Side-chain swaps in a nanobody designed against HisH

The target is imidazole glycerol phosphate synthase subunit HisH from Cyanidium caldarium.

Target sequence: MKNIGIINCGMGNLHSVSNAISNIGFNPVIINASKDLVSFACSALVLPGVGSFDLAIDRLEKKNLIEPVKLWIQEDRPFVGICLGLQLLFEGSDEGSKPGLKIFNGYVSQFKHSLVKKVPHMGWNKLYFNRFNTIDNLVPHYFHYDLQPWAYFVHSYYIEPKDCYTFNTTSLTFYGKQKIVSSISYNNILATQFHPEKSGLFGLFILKRFLSSY

Starting nanobody, numbered sequentially along the chain: EVQLVESGGGLVQAGGSLRLFCAASGFTFSSHFMAWLRQAPGKRREWVAMINTGGYTDYADSVKDRFTISRDNAKNTVSLQMNSLKPEDTAIYFCAAEVWFTGDEFYTDYWGQGTQVTVSS

The predicted pose of the binder on its target:
Amino acid sequence: MKNIGIINCGMGNLHSVSNAISNIGFNPVIINASKDLVSFACSALVLPGVGSFDLAIDRLEKKNLIEPVKLWIQEDRPFVGICLGLQLLFEGSDEGSKPGLKIFNGYVSQFKHSLVKKVPHMGWNKLYFNRFNTIDNLVPHYFHYDLQPWAYFVHSYYIEPKDCYTFNTTSLTFYGKQKIVSSISYNNILATQFHPEKSGLFGLFILKRFLSSY
Amino acid sequence: EVQLVESGGGLVQAGGSLRLFCAASGFTFSSHFMAWLRQAPGKRREWVAMINTGGYTDYADSVKDRFTISRDNAKNTVSLQMNSLKPEDTAIYFCAAEVWFTGDEFYTDYWGQGTQVTVSS
Repeated sequence: MKNIGIINCGMGNLHSVSNAISNIGFNPVIINASKDLVSFACSALVLPGVGSFDLAIDRLEKKNLIEPVKLWIQEDRPFVGICLGLQLLFEGSDEGSKPGLKIFNGYVSQFKHSLVKKVPHMGWNKLYFNRFNTIDNLVPHYFHYDLQPWAYFVHSYYIEPKDCYTFNTTSLTFYGKQKIVSSISYNNILATQFHPEKSGLFGLFILKRFLSSY
Repeated sequence: EVQLVESGGGLVQAGGSLRLFCAASGFTFSSHFMAWLRQAPGKRREWVAMINTGGYTDYADSVKDRFTISRDNAKNTVSLQMNSLKPEDTAIYFCAAEVWFTGDEFYTDYWGQGTQVTVSS
């Protein structure tokens, strides 16, 4: 049974993520310090989160987890970012003033009221995927599995990549008139704006497929 | 301004071949997935063939083994070699960039005005 490290940045419902990891056949362990990555011999790392961008960065700093997480990614070890965990991979956010982890080029932007009726984007919404990158690779022939490509969203900010060369866009979602990059991949990184841990069998399948590849 | 300009359509007998071309401009061609779509009279637009940035290809079942998509990143062109054509292949063919799917629906950021292919029996 493989240990999957769930980073505790003091934000979000770690129980939902832990339960999802257990349900798909892995052992969830909570990461509160960099030593936990070594002592649990984690095979993959999950950065979940909801809420404030700056607060999450502050808490990761206080736990001395910024550089260990960056090193984990630099070493091309399996990594999952969920919701805020996707956003933290970018340079920064309209929500705050602190720099992100700067793994990818781009910024996190607030929804424009001219494009959407209600903030936050909350509820189930469709995923649009391509046949080459990411969700198709992680869920090959999803048409053959009869899985519904819907996921649960709850967020007020969305990523605006500077360019598409530093990662693969693996799904899109439309909220009002706003096109959202709803998931990305790069090497052994999977990151989603939606919550796969709250997205039913489809969300669990995505996590299981990704984590089982390592 | 993004432009996708298709050419090479025409009238051909069943069993024949045609090669379609698409000239792309106004975006970084080498960083985008390219595709061919088609729309027959009275039918929904459907996906035909796709090619990613690295040259990996995929095809709709109805055209697999008969059609070949290719790209030339130096010339910013996409082509579609269509062999063993059938009357059912009669449609307007569109070059497209960035085709995304949800169930039986799809979205594309850009597509051209299309080129007519007519296959006579």

All structures and effects on binding described here come from computational prediction, and should be read as plausible estimates rather than measurements.

The first candidate makes two swaps in the binder's CDR3, D104→S and E105→D. D104 has no stable partner on the target, whereas E105 forms a salt bridge with target K126. The prediction is that the pair does essentially nothing to binding, so the starting design remains the baseline. Neither new residue holds a contact, although binder V99 gains a backbone hydrogen bond to target N130. Aspartate is probably too short to reach the lysine, and that loss is either cheap or offset by the other changes.

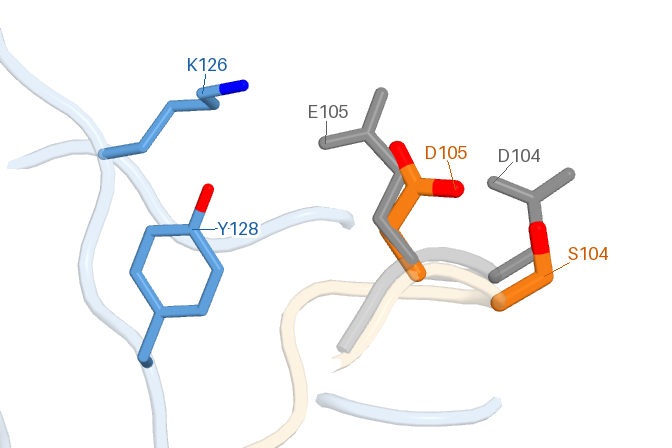
D104→S and E105→D near target K126 and Y128, with old side chains in gray, new ones in orange and target residues in blue. Throughout, dashed lines are the polar contacts of just the one model drawn; the text goes by what most predictions agree on, which may be fewer bonds.

The second candidate combines E98→Q with D104→S, removing two CDR3 negative charges that make no lasting contact with the target. In the model, this variant behaves much like the baseline, and it is not kept. The new residues also lack partners, and an added contact between binder Y107 and target L172 brings no evident benefit.

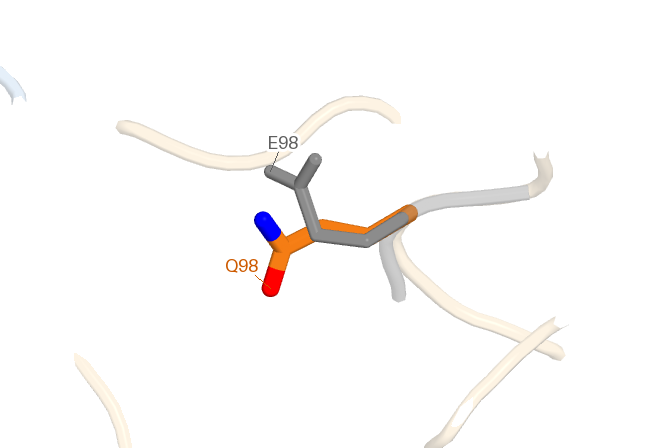
The E98→Q swap, with no target residue near enough to be drawn.

In CDR2, N52→T replaces an asparagine that rests against target F132. If the binder undergoes this swap, its complex is predicted to form far less readily, and the baseline stands. The model finds no reliable placement for the variant, so its contacts cannot be read. Threonine branches close to the backbone and may fit poorly beside the aromatic ring.

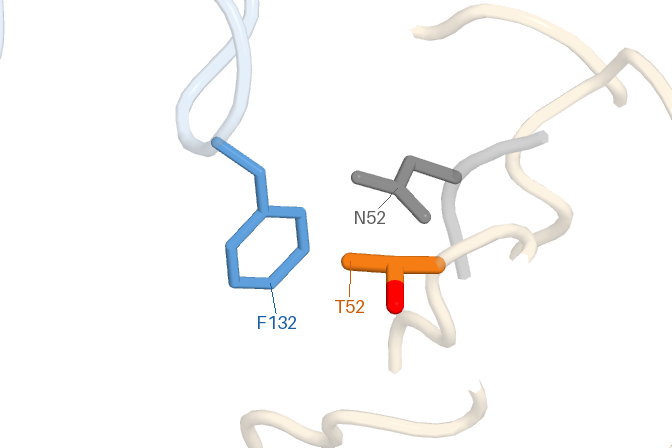
The N52→T swap beside target F132.

The swap D104→K reverses the charge of a CDR3 residue that has no steady partner. The predicted effect is slightly enhanced binding, and this candidate becomes the baseline. The lysine lies against target D146, where a long, positive side chain is plausibly a better neighbour than another carboxylate.

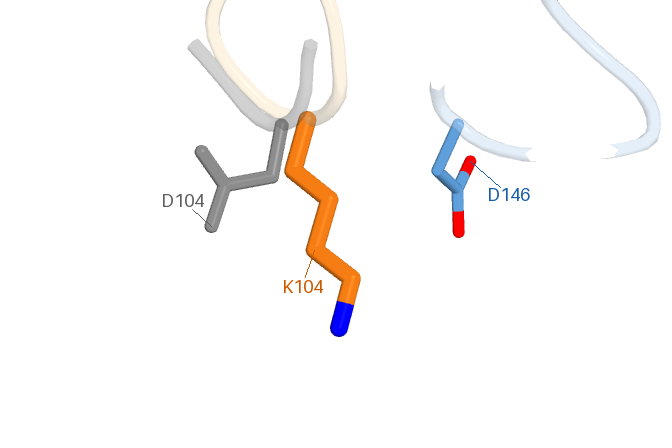
The D104→K swap beside target D146.

The next candidate joins S31→D in CDR1 to K104→S. In the baseline, S31 holds no contact and K104 meets target D146. The variant is modelled as a roughly equivalent binder and is set aside. D31 settles against target Y165, while S104 only grazes target Y145, so one contact may have been traded for another of similar worth.

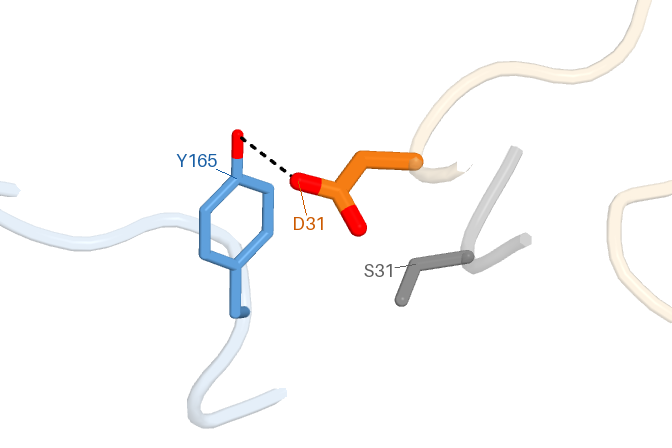
The S31→D swap beside target Y165.

Another pairing puts K104→S with A97→T, replacing the lysine next to target D146 and an alanine at the base of CDR3 that does not engage the target. With these swaps the complex is expected to form more readily, and both enter the baseline. T97 has no target partner, and S104 merely brushes target Y145. Binder S31 now meets target Y165, while binder G103 loses a backbone hydrogen bond with target L147. These contacts do not readily explain the gain, which may arise from how the loop is supported.

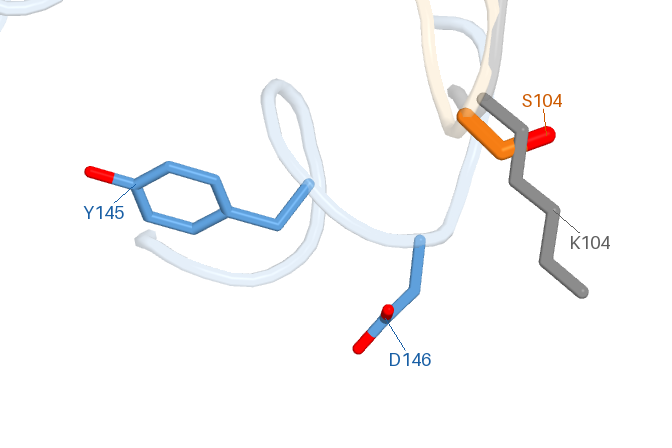
The K104→S swap near target Y145 and D146.

The single swap Y56→E replaces a CDR2 tyrosine that only skims target F132. The prediction is that binding hardly changes, and the baseline keeps its tyrosine. Glutamate skims the same residue, and binder F101 picks up a contact with target F143. An aromatic ring therefore seems dispensable at position 56.

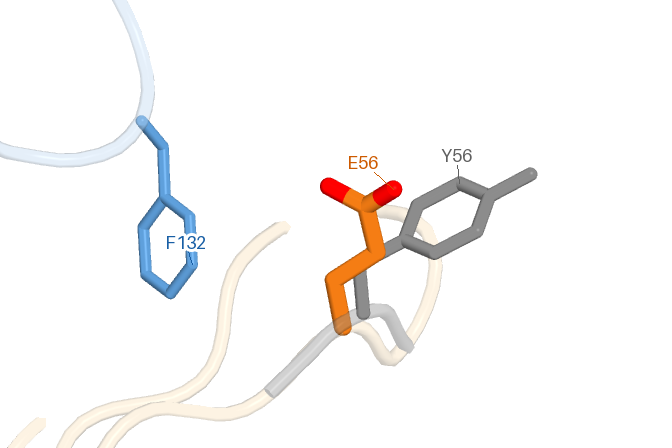
The Y56→E swap beside target F132.

The following candidate carries S31→D, Y56→E and E105→D. The old residues respectively lean on target Y165, graze target F132 and pair with target K126. This variant is computed to bind about as well as the baseline and is not retained. D31 lightly touches target C164, E56 stays at the edge of target F132, and D105 again makes no salt bridge. As in the first candidate, that loss carries no net cost, though the accompanying swaps could mask one.

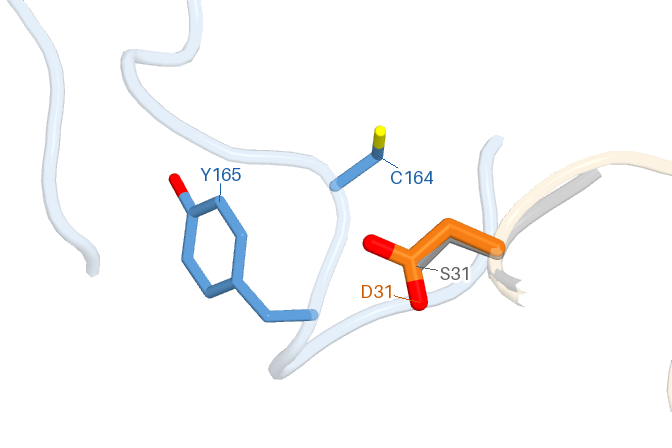
The S31→D swap near target C164 and Y165.

A related candidate combines S31→D and Y56→E with T97→V. S31 sits against target Y165, Y56 brushes target F132, and T97 has no partner on the target. If the binder takes these swaps, the complex is predicted to form less readily, so the baseline is unchanged. Contacts at the three positions stay much the same. Binder D58, F101 and G103 gain contacts with target R131, F143 and L147, respectively, but binder V99 loses its hydrogen bond to target N130. Valine resembles threonine in shape but lacks its hydroxyl, which may help to position CDR3.

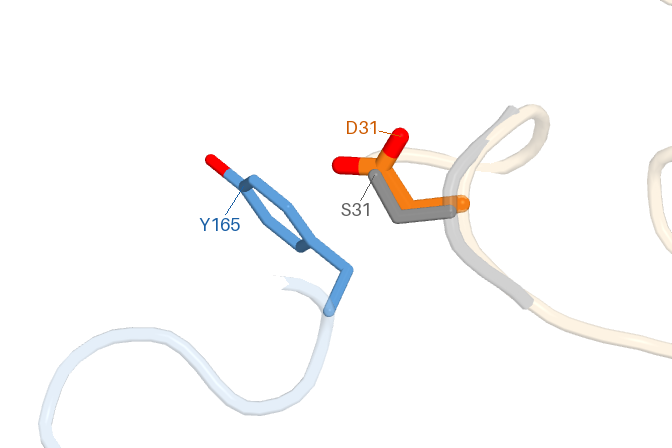
The S31→D swap and target Y165.

The pair Y56→E and T97→A changes the tyrosine bordering target F132 and returns position 97, which makes no target contact, to its original residue. The predicted result is reduced binding, and neither swap is kept. E56 lies more fully against target F132, and A97 has no partner. Once more, binder G103 gains its bond to target L147 while binder V99 loses its bond to target N130. Because Y56→E alone is neutral, the comparison points to threonine 97 as useful, presumably through an indirect effect on the loop.

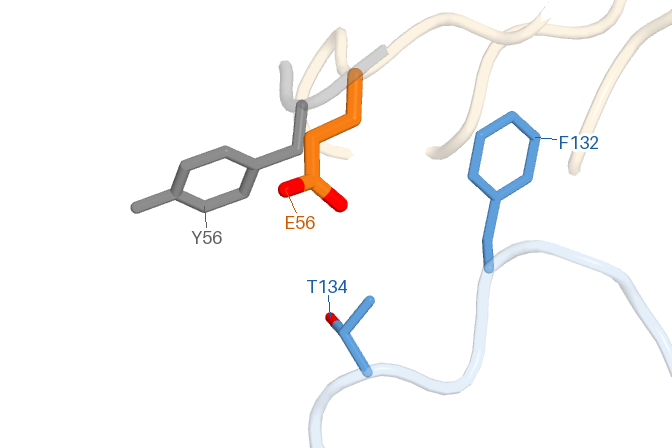
The Y56→E swap near target F132 and T134.

The next candidate alters all three loops with F33→N, N52→V and Y107→W. F33 covers target N130 and F132, N52 also meets F132, and Y107 rests on target Y128 and F174. In the model this variant is a severely compromised binder, and it is discarded. W107 spreads across target Y128, L172, F174 and K179, and binder S31 and E98 gain hydrogen bonds. However, although V52 still meets target F132, N33 scarcely reaches it and binder D58 lets go of it. The bond from binder V99 to target N130 also disappears. A looser enclosure of F132 is a likely cause, but no single swap can be blamed.

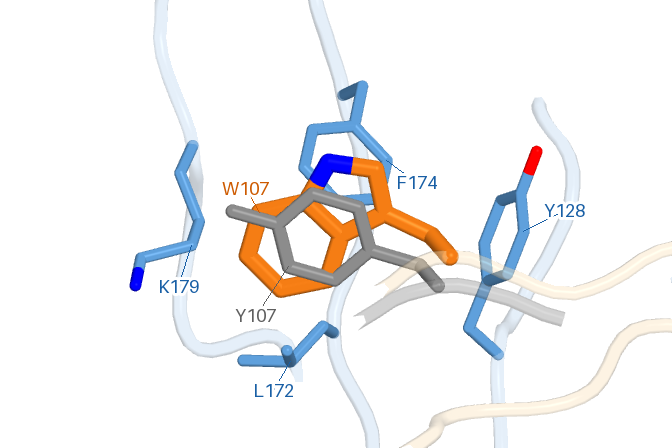
The Y107→W swap among target Y128, L172, F174 and K179.

The swaps S31→D and Y56→E then appear with T108→I. S31 contacts target Y165, Y56 skims target F132, and T108 in CDR3 has no stable contact. With this combination the complex is expected to form slightly more readily, and all three swaps join the baseline. The new residues keep the same contact pattern, while binder F101 gains target F143. That contact also appears in candidates that do not improve, so it cannot explain the result alone. Isoleucine may steady the loop, but its effect is not isolated.

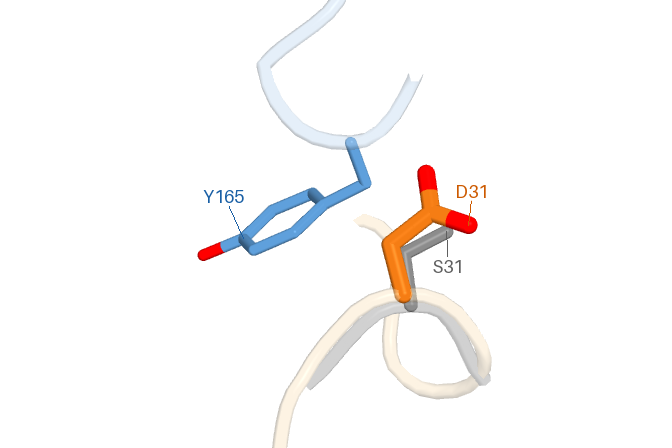
The S31→D swap next to target Y165.

Another candidate introduces D31→L, H32→M and M50→L. D31 lies on target Y165, H32 has no target partner, and M50 lies against target R131 and F132. The prediction is for weaker binding, and the baseline holds. Both leucines preserve the earlier contacts, and M32 makes none. Binder E56 gains packing with target F132 and binder E98 engages target N130, but binder V99 loses its bond to N130 and binder F33 parts from target N133. The swaps may shift the binder unfavourably against this target loop.

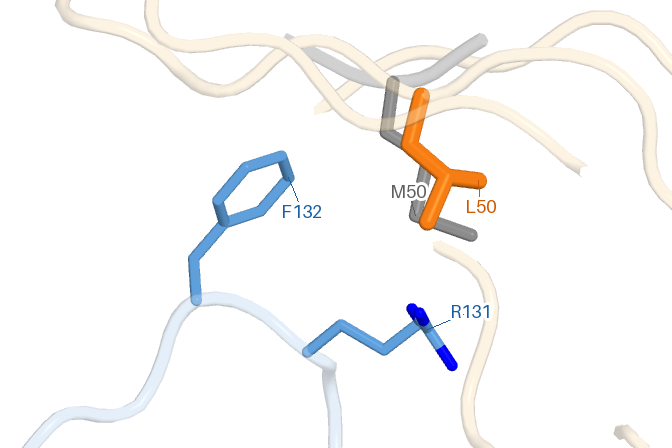
The M50→L swap beside target R131 and F132.

The swaps E56→F, D58→W and T102→F introduce three aromatic side chains. E56 grazes target F132, while D58 touches it and forms a salt bridge with target R131. T102 meets target K126 and Y128 and hydrogen-bonds to the backbone of target L127. This variant is modelled as a much poorer binder and is rejected. F56 holds no contact, W58 meets target F132 and N133 with a hydrogen bond to the F132 backbone, and F102 extends to target Q148, P149 and W150. Yet the salt bridge and the L127 bond vanish, and binder F33 and M50 lose contacts. The added bulk seems to displace interactions worth more than those it creates.

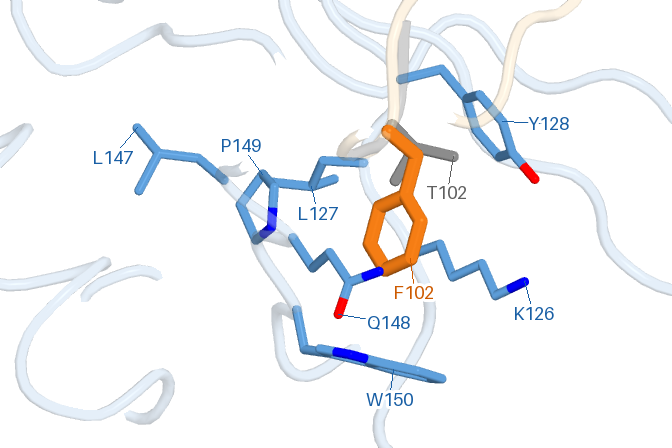
The T102→F swap among target K126, L127, Y128 and L147 through W150.

The best design overall carries S31→D, Y56→E, A97→T, D104→S and T108→I. It is predicted to bind far better than the starting nanobody, with moderate confidence in the modelled interface.

Final sequence: EVQLVESGGGLVQAGGSLRLFCAASGFTFSDHFMAWLRQAPGKRREWVAMINTGGETDYADSVKDRFTISRDNAKNTVSLQMNSLKPEDTAIYFCATEVWFTGSEFYIDYWGQGTQVTVSS

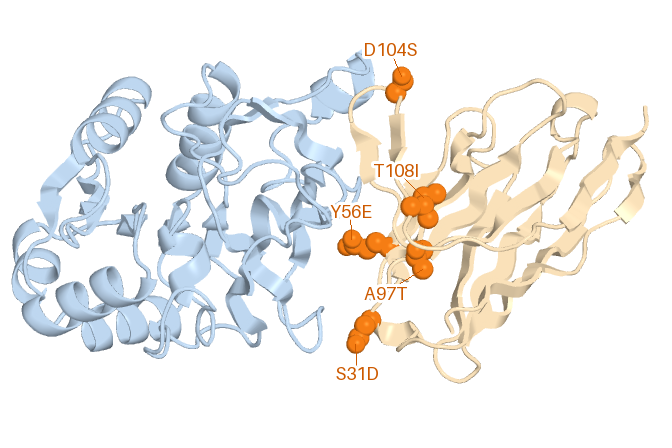
The final complex, with the target in pale blue, the binder in pale orange and side chains that differ from the start as orange spheres.

The predictions favor a binder that preserves its fit around target N130 to N133. On the binder, this means aromatic F33 and W47, flexible M50, asparagine at 52, and an acidic residue at 58 facing target R131. In CDR3, W100 and Y107 cover the target strands around Y128, while V99, F101, T102 and G103 hydrogen-bond to target N130, F129, L127 and L147, respectively. Binder E105 and D109 pair with target K126 and K179, although the former bridge appears less critical. Several of these positions are never varied, so their importance is inferred from contacts alone.

Outside that core, the predictions favor threonine at binder position 97 and accept acidic residues at 31 and 56, serine or lysine at 104, and isoleucine at 108. They disfavor threonine at 52, and also the combinations that put valine there while shrinking F33, bring L31, M32 and L50 together, or crowd positions 56, 58 and 102 with aromatic rings.